The starting design was an antibody Fv, modelled against a K Homology domain-containing protein from Aegilops tauschii subsp. strangulata, with loops from both VH and VL resting on the target. All structures here were computed, and every change in binding was a prediction rather than a measurement.

Target sequence: VETVQPGTPVRSPANNDAQESHTIGVADEHIGAVVGRAGRNITEIIQQASGTRIKISDRGDFIPGTSDRKVTITGTSEAIQAAEAMIMQRVTASQER

Starting design: VH: QVQLVQSGAEVKKPGSSVKVSCKASGGTISGSVVSWVRQAPGQGLEWMGWIIPIFGITNYAQKFQGRVIITADESSNTAYMELNSLKSEDTAVYYCAKMEHSDDDDPLESYEIAYGIWGQGTMVTVSS VL: DIVLTQTPLSLPVSLGDQASISCRSSQSLLDSDGNTYLHWYLQKPGQSPKLLIYKASNRYSGVPDRFSGSGSGTDFTLKISRVEAEDLGVYFCSQDVDFSNITFGAGTKLELK

Folding the sequences together gives this model.
Amino acid sequence: VETVQPGTPVRSPANNDAQESHTIGVADEHIGAVVGRAGRNITEIIQQASGTRIKISDRGDFIPGTSDRKVTITGTSEAIQAAEAMIMQRVTASQER
Amino acid sequence: QVQLVQSGAEVKKPGSSVKVSCKASGGTISGSVVSWVRQAPGQGLEWMGWIIPIFGITNYAQKFQGRVIITADESSNTAYMELNSLKSEDTAVYYCAKMEHSDDDDPLESYEIAYGIWGQGTMVTVSS
Amino acid sequence: DIVLTQTPLSLPVSLGDQASISCRSSQSLLDSDGNTYLHWYLQKPGQSPKLLIYKASNRYSGVPDRFSGSGSGTDFTLKISRVEAEDLGVYFCSQDVDFSNITFGAGTKLELK
């Protein structure tokens, strides 16, 4: 069972090899910008945040109480932080259009 | 040398559902886009939808929205297309097709090709 | 929907002829990434479609060099310099510049006179 951690992450023991999962919410309208054509944007994110896996919930399967799709990132703590930063960069760019 | 092998032909009654499987061999079903395309007898090609299995994301043609469910099971290396509430006009050959990239292991240096790998097709006949 | 109009719908040839097939799009197929997402497929009788040309002009692996694609924006052409018996079948153009709504032309049947 994954824990949704809005704004205050639960800190794991310092072990850079440990696999963790972190779920963030992304508004449904911005998921396309995160994924990109044929998944090119999100594939680039995985390559740059080496060792991560990313899953995105289906349309209609939102974080409770929101219209945000669930984006679950699995990897080392450092890789998760990198992937999340890149995801949020694309969300921010999509919002400013 | 990836191959896509689909499940066998089916005969269905109107109002029922069909689920066609598409198993990859010699490579993974994951790593790019899998589309489903159908072709009614003597007719052209009609795109139904796609899935990006590694991320679990689907997109369906508006015509099929609400009737089609496309899934993938990475552990069995298989994609599926389920079509519900079948009608006689759904009689067609159903194909799965996988998009290729120039280097699936280096996405920053690879480029998109197109649907180069197709299953053999599955005939679905809907009749009373 | 992006409509792809192929002409002709039927193209009778003799072996050894040059053949030319047109695909016109209702909208530009040029993407903001600089690629033109127009593809050509051949479907031989009783077979699955086979990719011939991707992104307007790139020959897919294993496709003979007698096949060439050209065009940009909305007007595209597939040419076969010398038709062989194995080239007979139905040719489809396809676009996925709109990745949320992939479409195909109606097809051009290349057949012997």

Numbering runs sequentially along each chain; binder residues are marked VH or VL, and unmarked residues belong to the target. The target loop bearing Arg37 and Ala38 lay between the two chains. Arg37 formed salt bridges with VH Glu112 and VL Asp96 and also met VL Tyr37 and VL Phe99, while Ala38 lay against VH Val33, VH Ile52 and VL Phe99. Nearby, Arg40 paired with VL Asp33 and hydrogen-bonded to VL Tyr37. CDR-H2 covered a hydrophobic patch made of Val35, Ile42, Ile46 and Ile56 and took a backbone hydrogen bond from Lys55.

The first variant, VH I52P/F55M, changed two CDR-H2 residues: VH Ile52, which rested on Ala38, and VH Phe55, which lay against the helical residues Ile42 and Ile46. Predicted binding was far weaker, and the starting design remained the working design. The variant could not be placed reliably on the target, so its contacts were unknown. Proline may have distorted the loop, or methionine may have covered the patch less well than a flat ring; the two effects could not be separated.

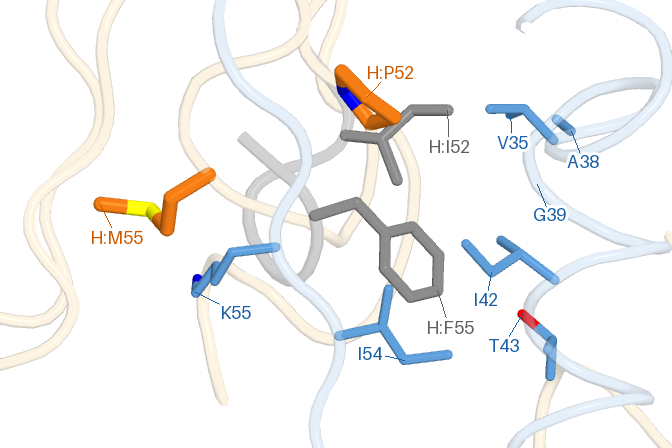
VH I52P/F55M laid onto the earlier design's pose near Ala38, Ile42 and Lys55, with old side chains in gray, new ones in orange and target residues in blue. Each close-up shows one of several predicted models, with close polar atoms joined by dashes; a bond that most other predictions lack is treated as absent in the text.

VL D33Y replaced the CDR-L1 aspartate that formed the salt bridge with Arg40. The swap was expected to enhance affinity and was carried forward. The tyrosine made no persistent contact with the target, so the contacts did not explain the gain. The result did suggest that this ion pair was dispensable, as salt bridges exposed to water often are.

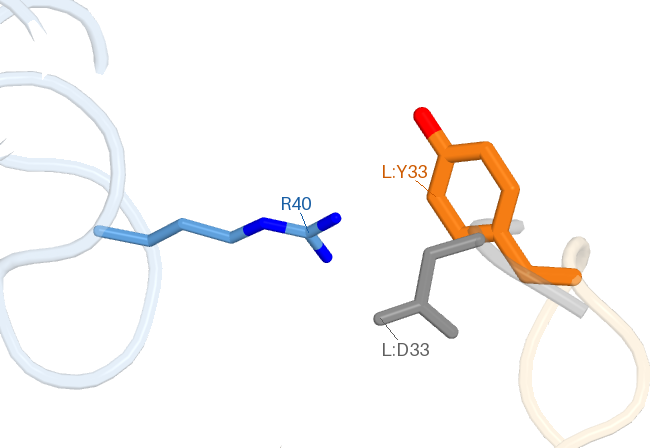
VL D33Y beside target Arg40.

Next came VH I57V/E109D, which shortened two side chains by one carbon each. VH Ile57 in CDR-H2 had touched Val35 and Ile56, whereas VH Glu109 in CDR-H3 had no stable partner on the target. Predicted binding was stronger, and both swaps entered the working design. The valine kept both hydrophobic contacts, and the aspartate stayed free of the target. A smaller branched residue apparently sufficed at VH position 57, but neither swap could be credited alone.

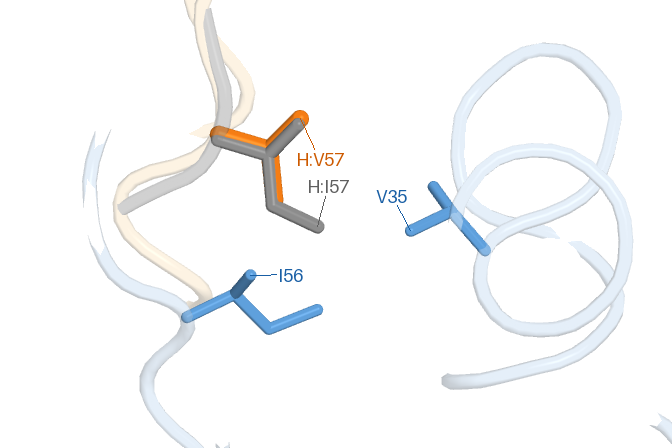
VH I57V with target Val35 and Ile56.

VH I54A trimmed a CDR-H2 residue whose contact with the target was a hydrogen bond from its backbone to Lys55. This was predicted to be beneficial and was retained. The bond survived, as it required no particular side chain. The isoleucine's bulk may have been unnecessary, or may have hindered the loop from settling against the target strand.

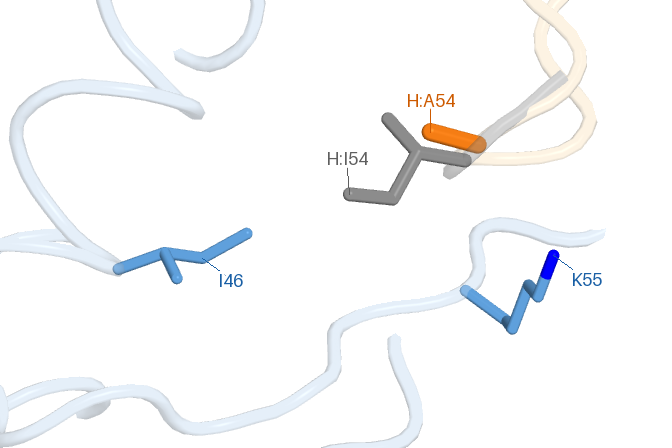
VH I54A near target Ile46 and Lys55.

In the working design, VH Leu108 of CDR-H3 leaned against Glu44 and Gln47 on the target helix. VH L108N was predicted to be neutral and was not kept. The asparagine no longer held any lasting contact, which suggested that a leucine lying on these polar side chains had contributed little.

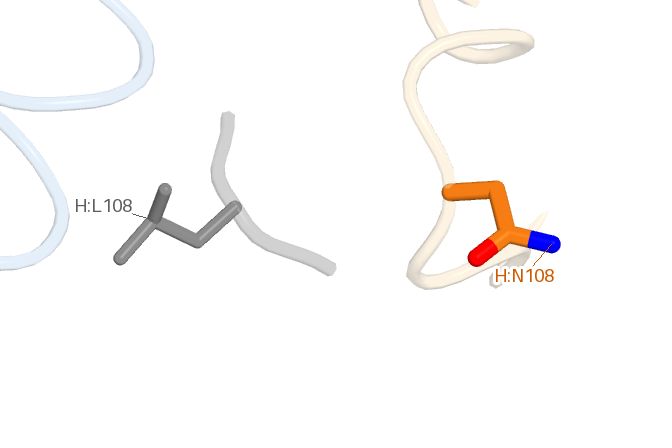
VH L108N, with the old binder laid onto the new pose and no target residue close enough to be drawn.

VH V33F put an aromatic ring in place of the CDR-H1 valine that contacted Ala38. It was expected to reduce affinity sharply and was discarded. Modelling gave no dependable arrangement of the complex. Because several binder side chains already surrounded Ala38, there was probably too little room for phenylalanine.

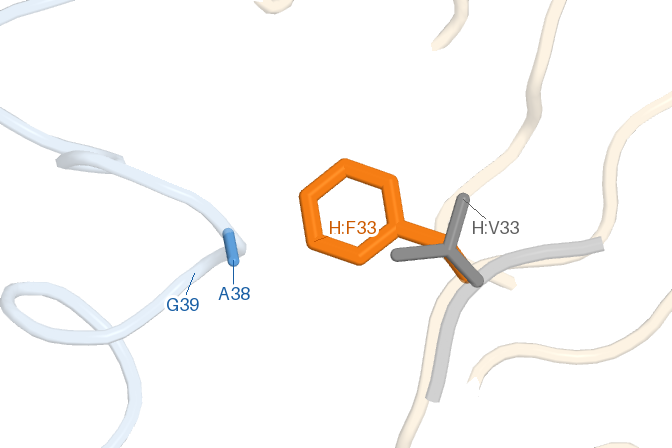
VH V33F beside target Ala38 and Gly39.

VH F55W/VL Y37W enlarged an aromatic residue on each chain. VH Phe55 lay against Ile42 and Ile46 and shared a backbone-to-backbone hydrogen bond with Ile56, while VL Tyr37 in CDR-L1 rested against Arg37. Predicted binding was much weaker, and the pair was rejected. VH Trp55 touched Ile42, Ile46 and Ile54, VL Trp37 still met Arg37, and VH Glu112 gained a contact with Ala38. However, the backbone bond to Ile56 disappeared, and Lys55 lost its hydrogen bonds to the backbones of VH Pro53 and VH Ala54 and its salt bridge with VH Glu74. The larger ring may have pushed CDR-H2 off the target strand, although a contribution from the VL swap could not be excluded.

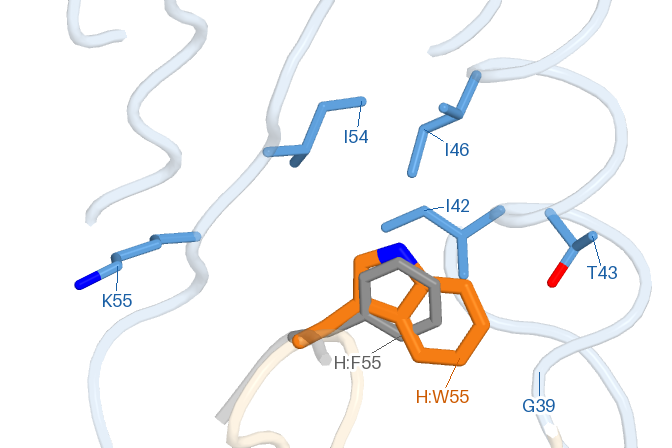
VH F55W among target Ile42, Ile46, Ile54 and Lys55.

VL Asp96 in CDR-L3 held Arg37 through both a salt bridge and a backbone hydrogen bond. Its replacement, VL D96Y, was expected to hurt binding severely and was not adopted. The backbone bond remained and VL Val97 added another to Arg37, but the salt bridge was gone. An arginine enclosed by binder residues probably needed the counter-charge, and the bulk of tyrosine may have added to the cost.

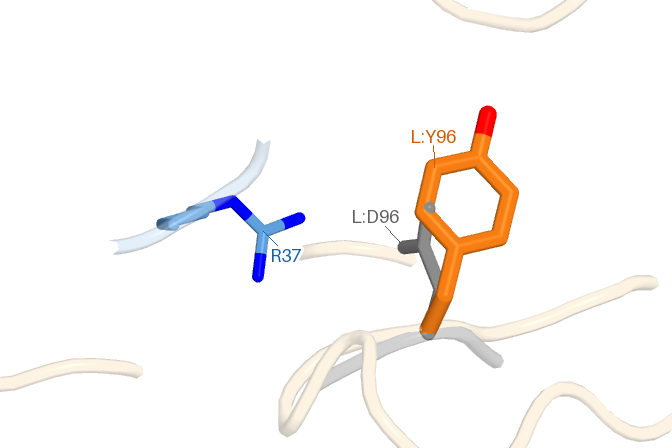
VL D96Y with target Arg37.

VH I52Y returned to the CDR-H2 isoleucine that rested on Ala38, this time as a single swap. The prediction was strongly deleterious, so the isoleucine stayed. The tyrosine reached Gly39 as well as Ala38, and VH Pro107 came against Thr43. These extra contacts did not account for the loss, but the ring may have crowded the target loop. Together with the earlier proline variant, this suggested a position sensitive to side-chain shape.

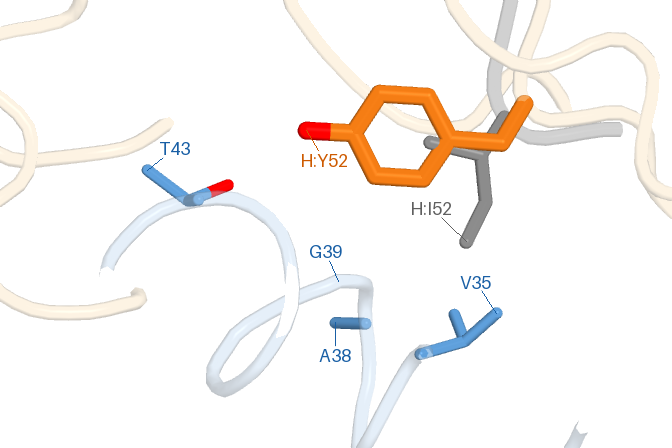
VH I52Y near target Val35, Ala38, Gly39 and Thr43.

VH M99L altered a CDR-H3 methionine that only grazed Ala38. It was expected to help and became part of the working design. The leucine made similarly marginal contact, so no new interaction explained the improvement. A less flexible hydrophobic side chain may have steadied the base of the loop.

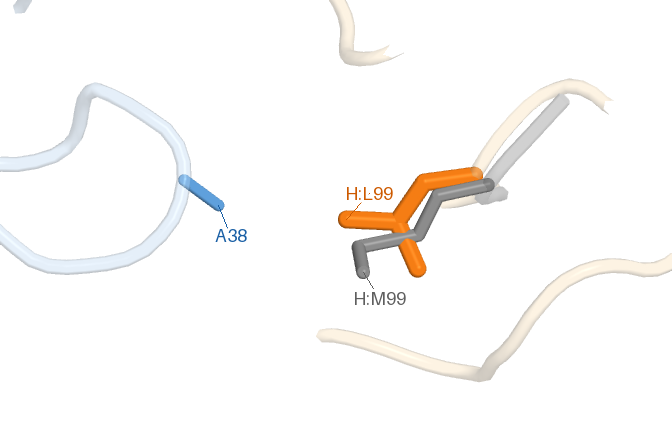
VH M99L near target Ala38.

VH V33F was then tested with VH Leu99 in place, again replacing the valine next to Ala38. Predicted binding was far weaker, and the valine was retained. Once more the complex could not be modelled with confidence, so the change at VH position 99 had apparently made no room for the ring.

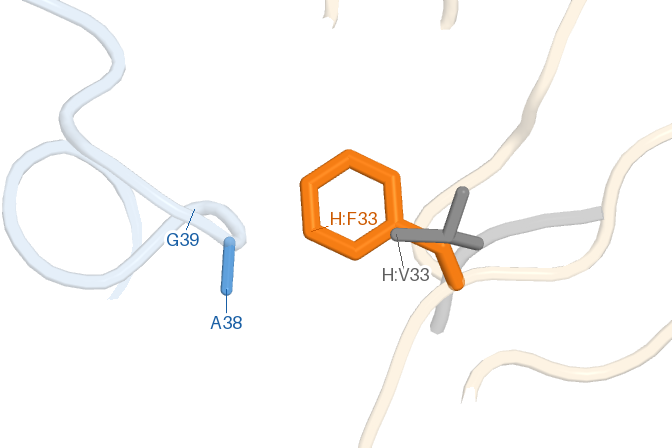
VH V33F next to target Ala38 and Gly39.

VH L108D introduced a negative charge where the leucine now contacted Thr43, Glu44 and Gln47. Predicted binding was essentially unchanged, and the working design kept its leucine. Like asparagine, aspartate formed no stable contact with the helix, supporting the inference that this contact was peripheral.

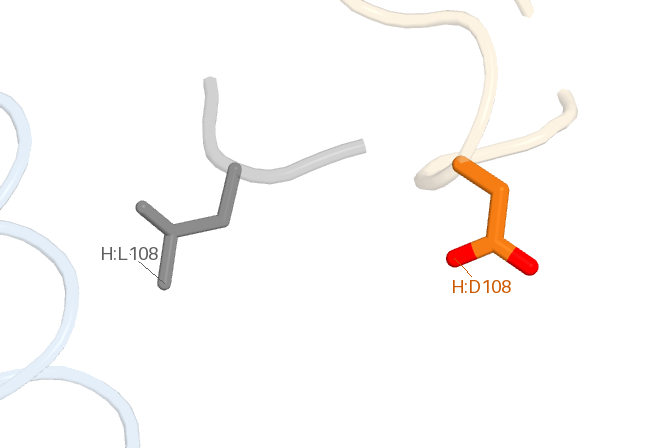
VH L108D, shown with the old binder laid onto the new pose and no target residue within drawing range.

VH V34I added one carbon to a CDR-H1 residue that had no regular contact with the target. The swap was predicted to be neutral and was left out. The isoleucine did not engage the target either, consistent with a conservative change outside the contact surface.

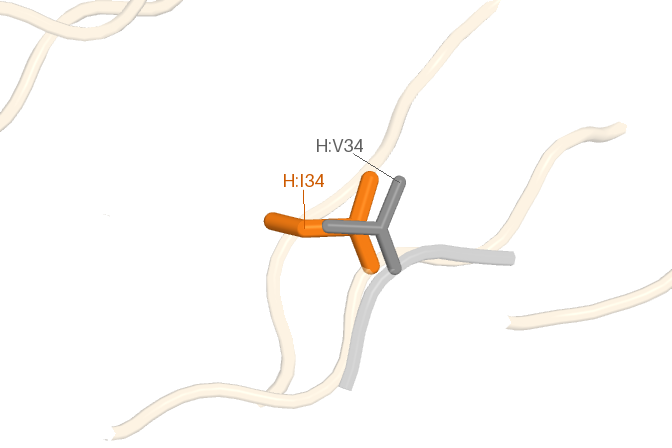
VH V34I, with no target residue near enough to be drawn.

VH T28S removed a methyl group from another CDR-H1 residue lacking a steady target partner. It was expected neither to help nor to hurt, and was not carried forward. The serine likewise made no lasting contact, so the methyl group probably mattered little.

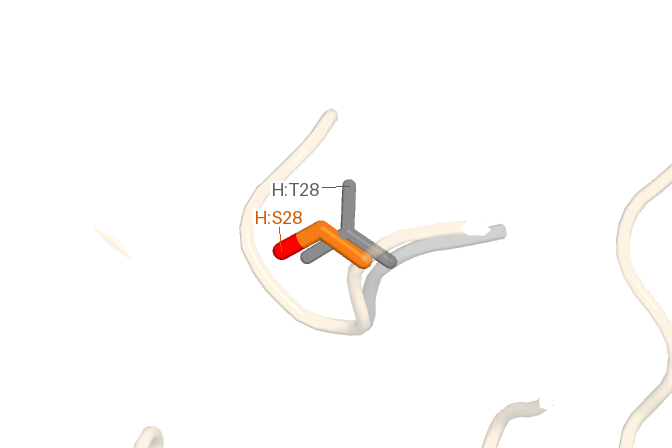
VH T28S, with no target residue close enough to appear.

VH G56N/E112Y changed a CDR-H2 glycine that brushed Lys55, Ile56 and Asp58, together with the CDR-H3 glutamate paired with Arg37. The variant was expected to reduce affinity and was set aside. VH Asn56 hydrogen-bonded to Asp58 and the backbone of Ile56, VH Tyr112 touched Ala38 and bonded to its backbone, and VL Val97 gained a backbone bond to Arg37. The lost salt bridge may have outweighed these additions, in keeping with VL D96Y, but removing glycine could also have strained CDR-H2.

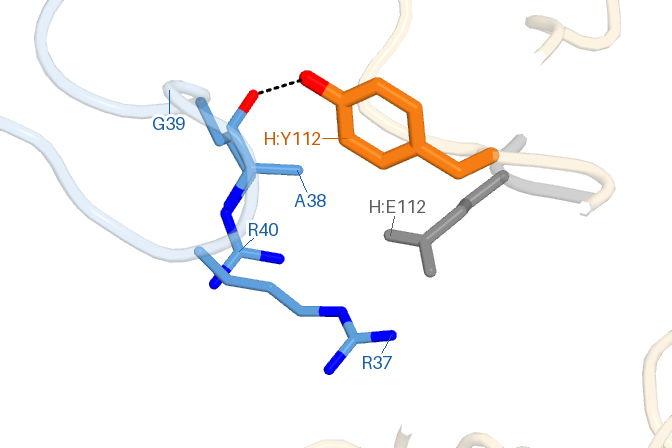
VH E112Y beside target Arg37, Ala38, Gly39 and Arg40.

The best design overall therefore carried VH I54A/I57V/M99L/E109D and VL D33Y. Its predicted binding was far stronger than that of the starting design, and its interface was modelled with confidence.

Final design: VH: QVQLVQSGAEVKKPGSSVKVSCKASGGTISGSVVSWVRQAPGQGLEWMGWIIPAFGVTNYAQKFQGRVIITADESSNTAYMELNSLKSEDTAVYYCAKLEHSDDDDPLDSYEIAYGIWGQGTMVTVSS VL: DIVLTQTPLSLPVSLGDQASISCRSSQSLLDSYGNTYLHWYLQKPGQSPKLLIYKASNRYSGVPDRFSGSGSGTDFTLKISRVEAEDLGVYFCSQDVDFSNITFGAGTKLELK

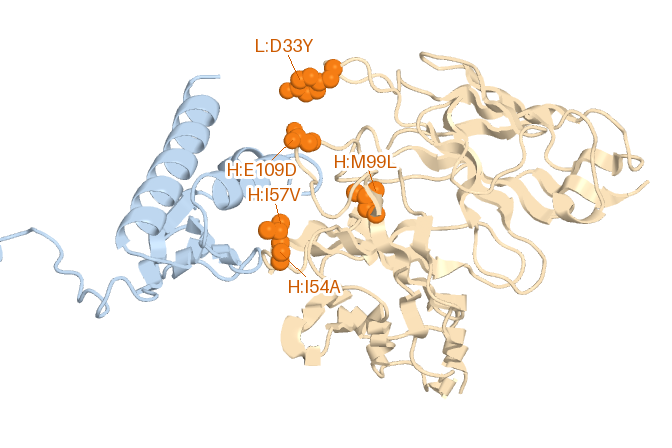
The whole final complex, with the target in pale blue, the binder in pale orange and side chains differing from the start as orange spheres.

Taken together, the predictions favored a binder that surrounded Arg37 with acidic partners, VL Asp96 and VH Glu112, and flanked it with the rings of VL Tyr37 and VL Phe99. Around Ala38 they favored compact aliphatic residues: valine at VH 33, isoleucine at VH 52 and leucine at VH 99. On the hydrophobic patch, the favored arrangement had VH Phe55 over Ile42 and Ile46 and VH Val57 against Val35 and Ile56. Alanine sufficed at VH 54, with the CDR-H2 backbone bonded to Lys55 and Ile56 and the framework residue VH Glu74 paired with Lys55. The salt bridge to Arg40 and the helix contact of VH Leu108 appeared dispensable. The predictions argued against aromatic rings at VH 33 or VH 52 and against losing the charge at VL 96. Less certainly, since these swaps came only in pairs, they also disfavored replacing VH Phe55 or VH Glu112.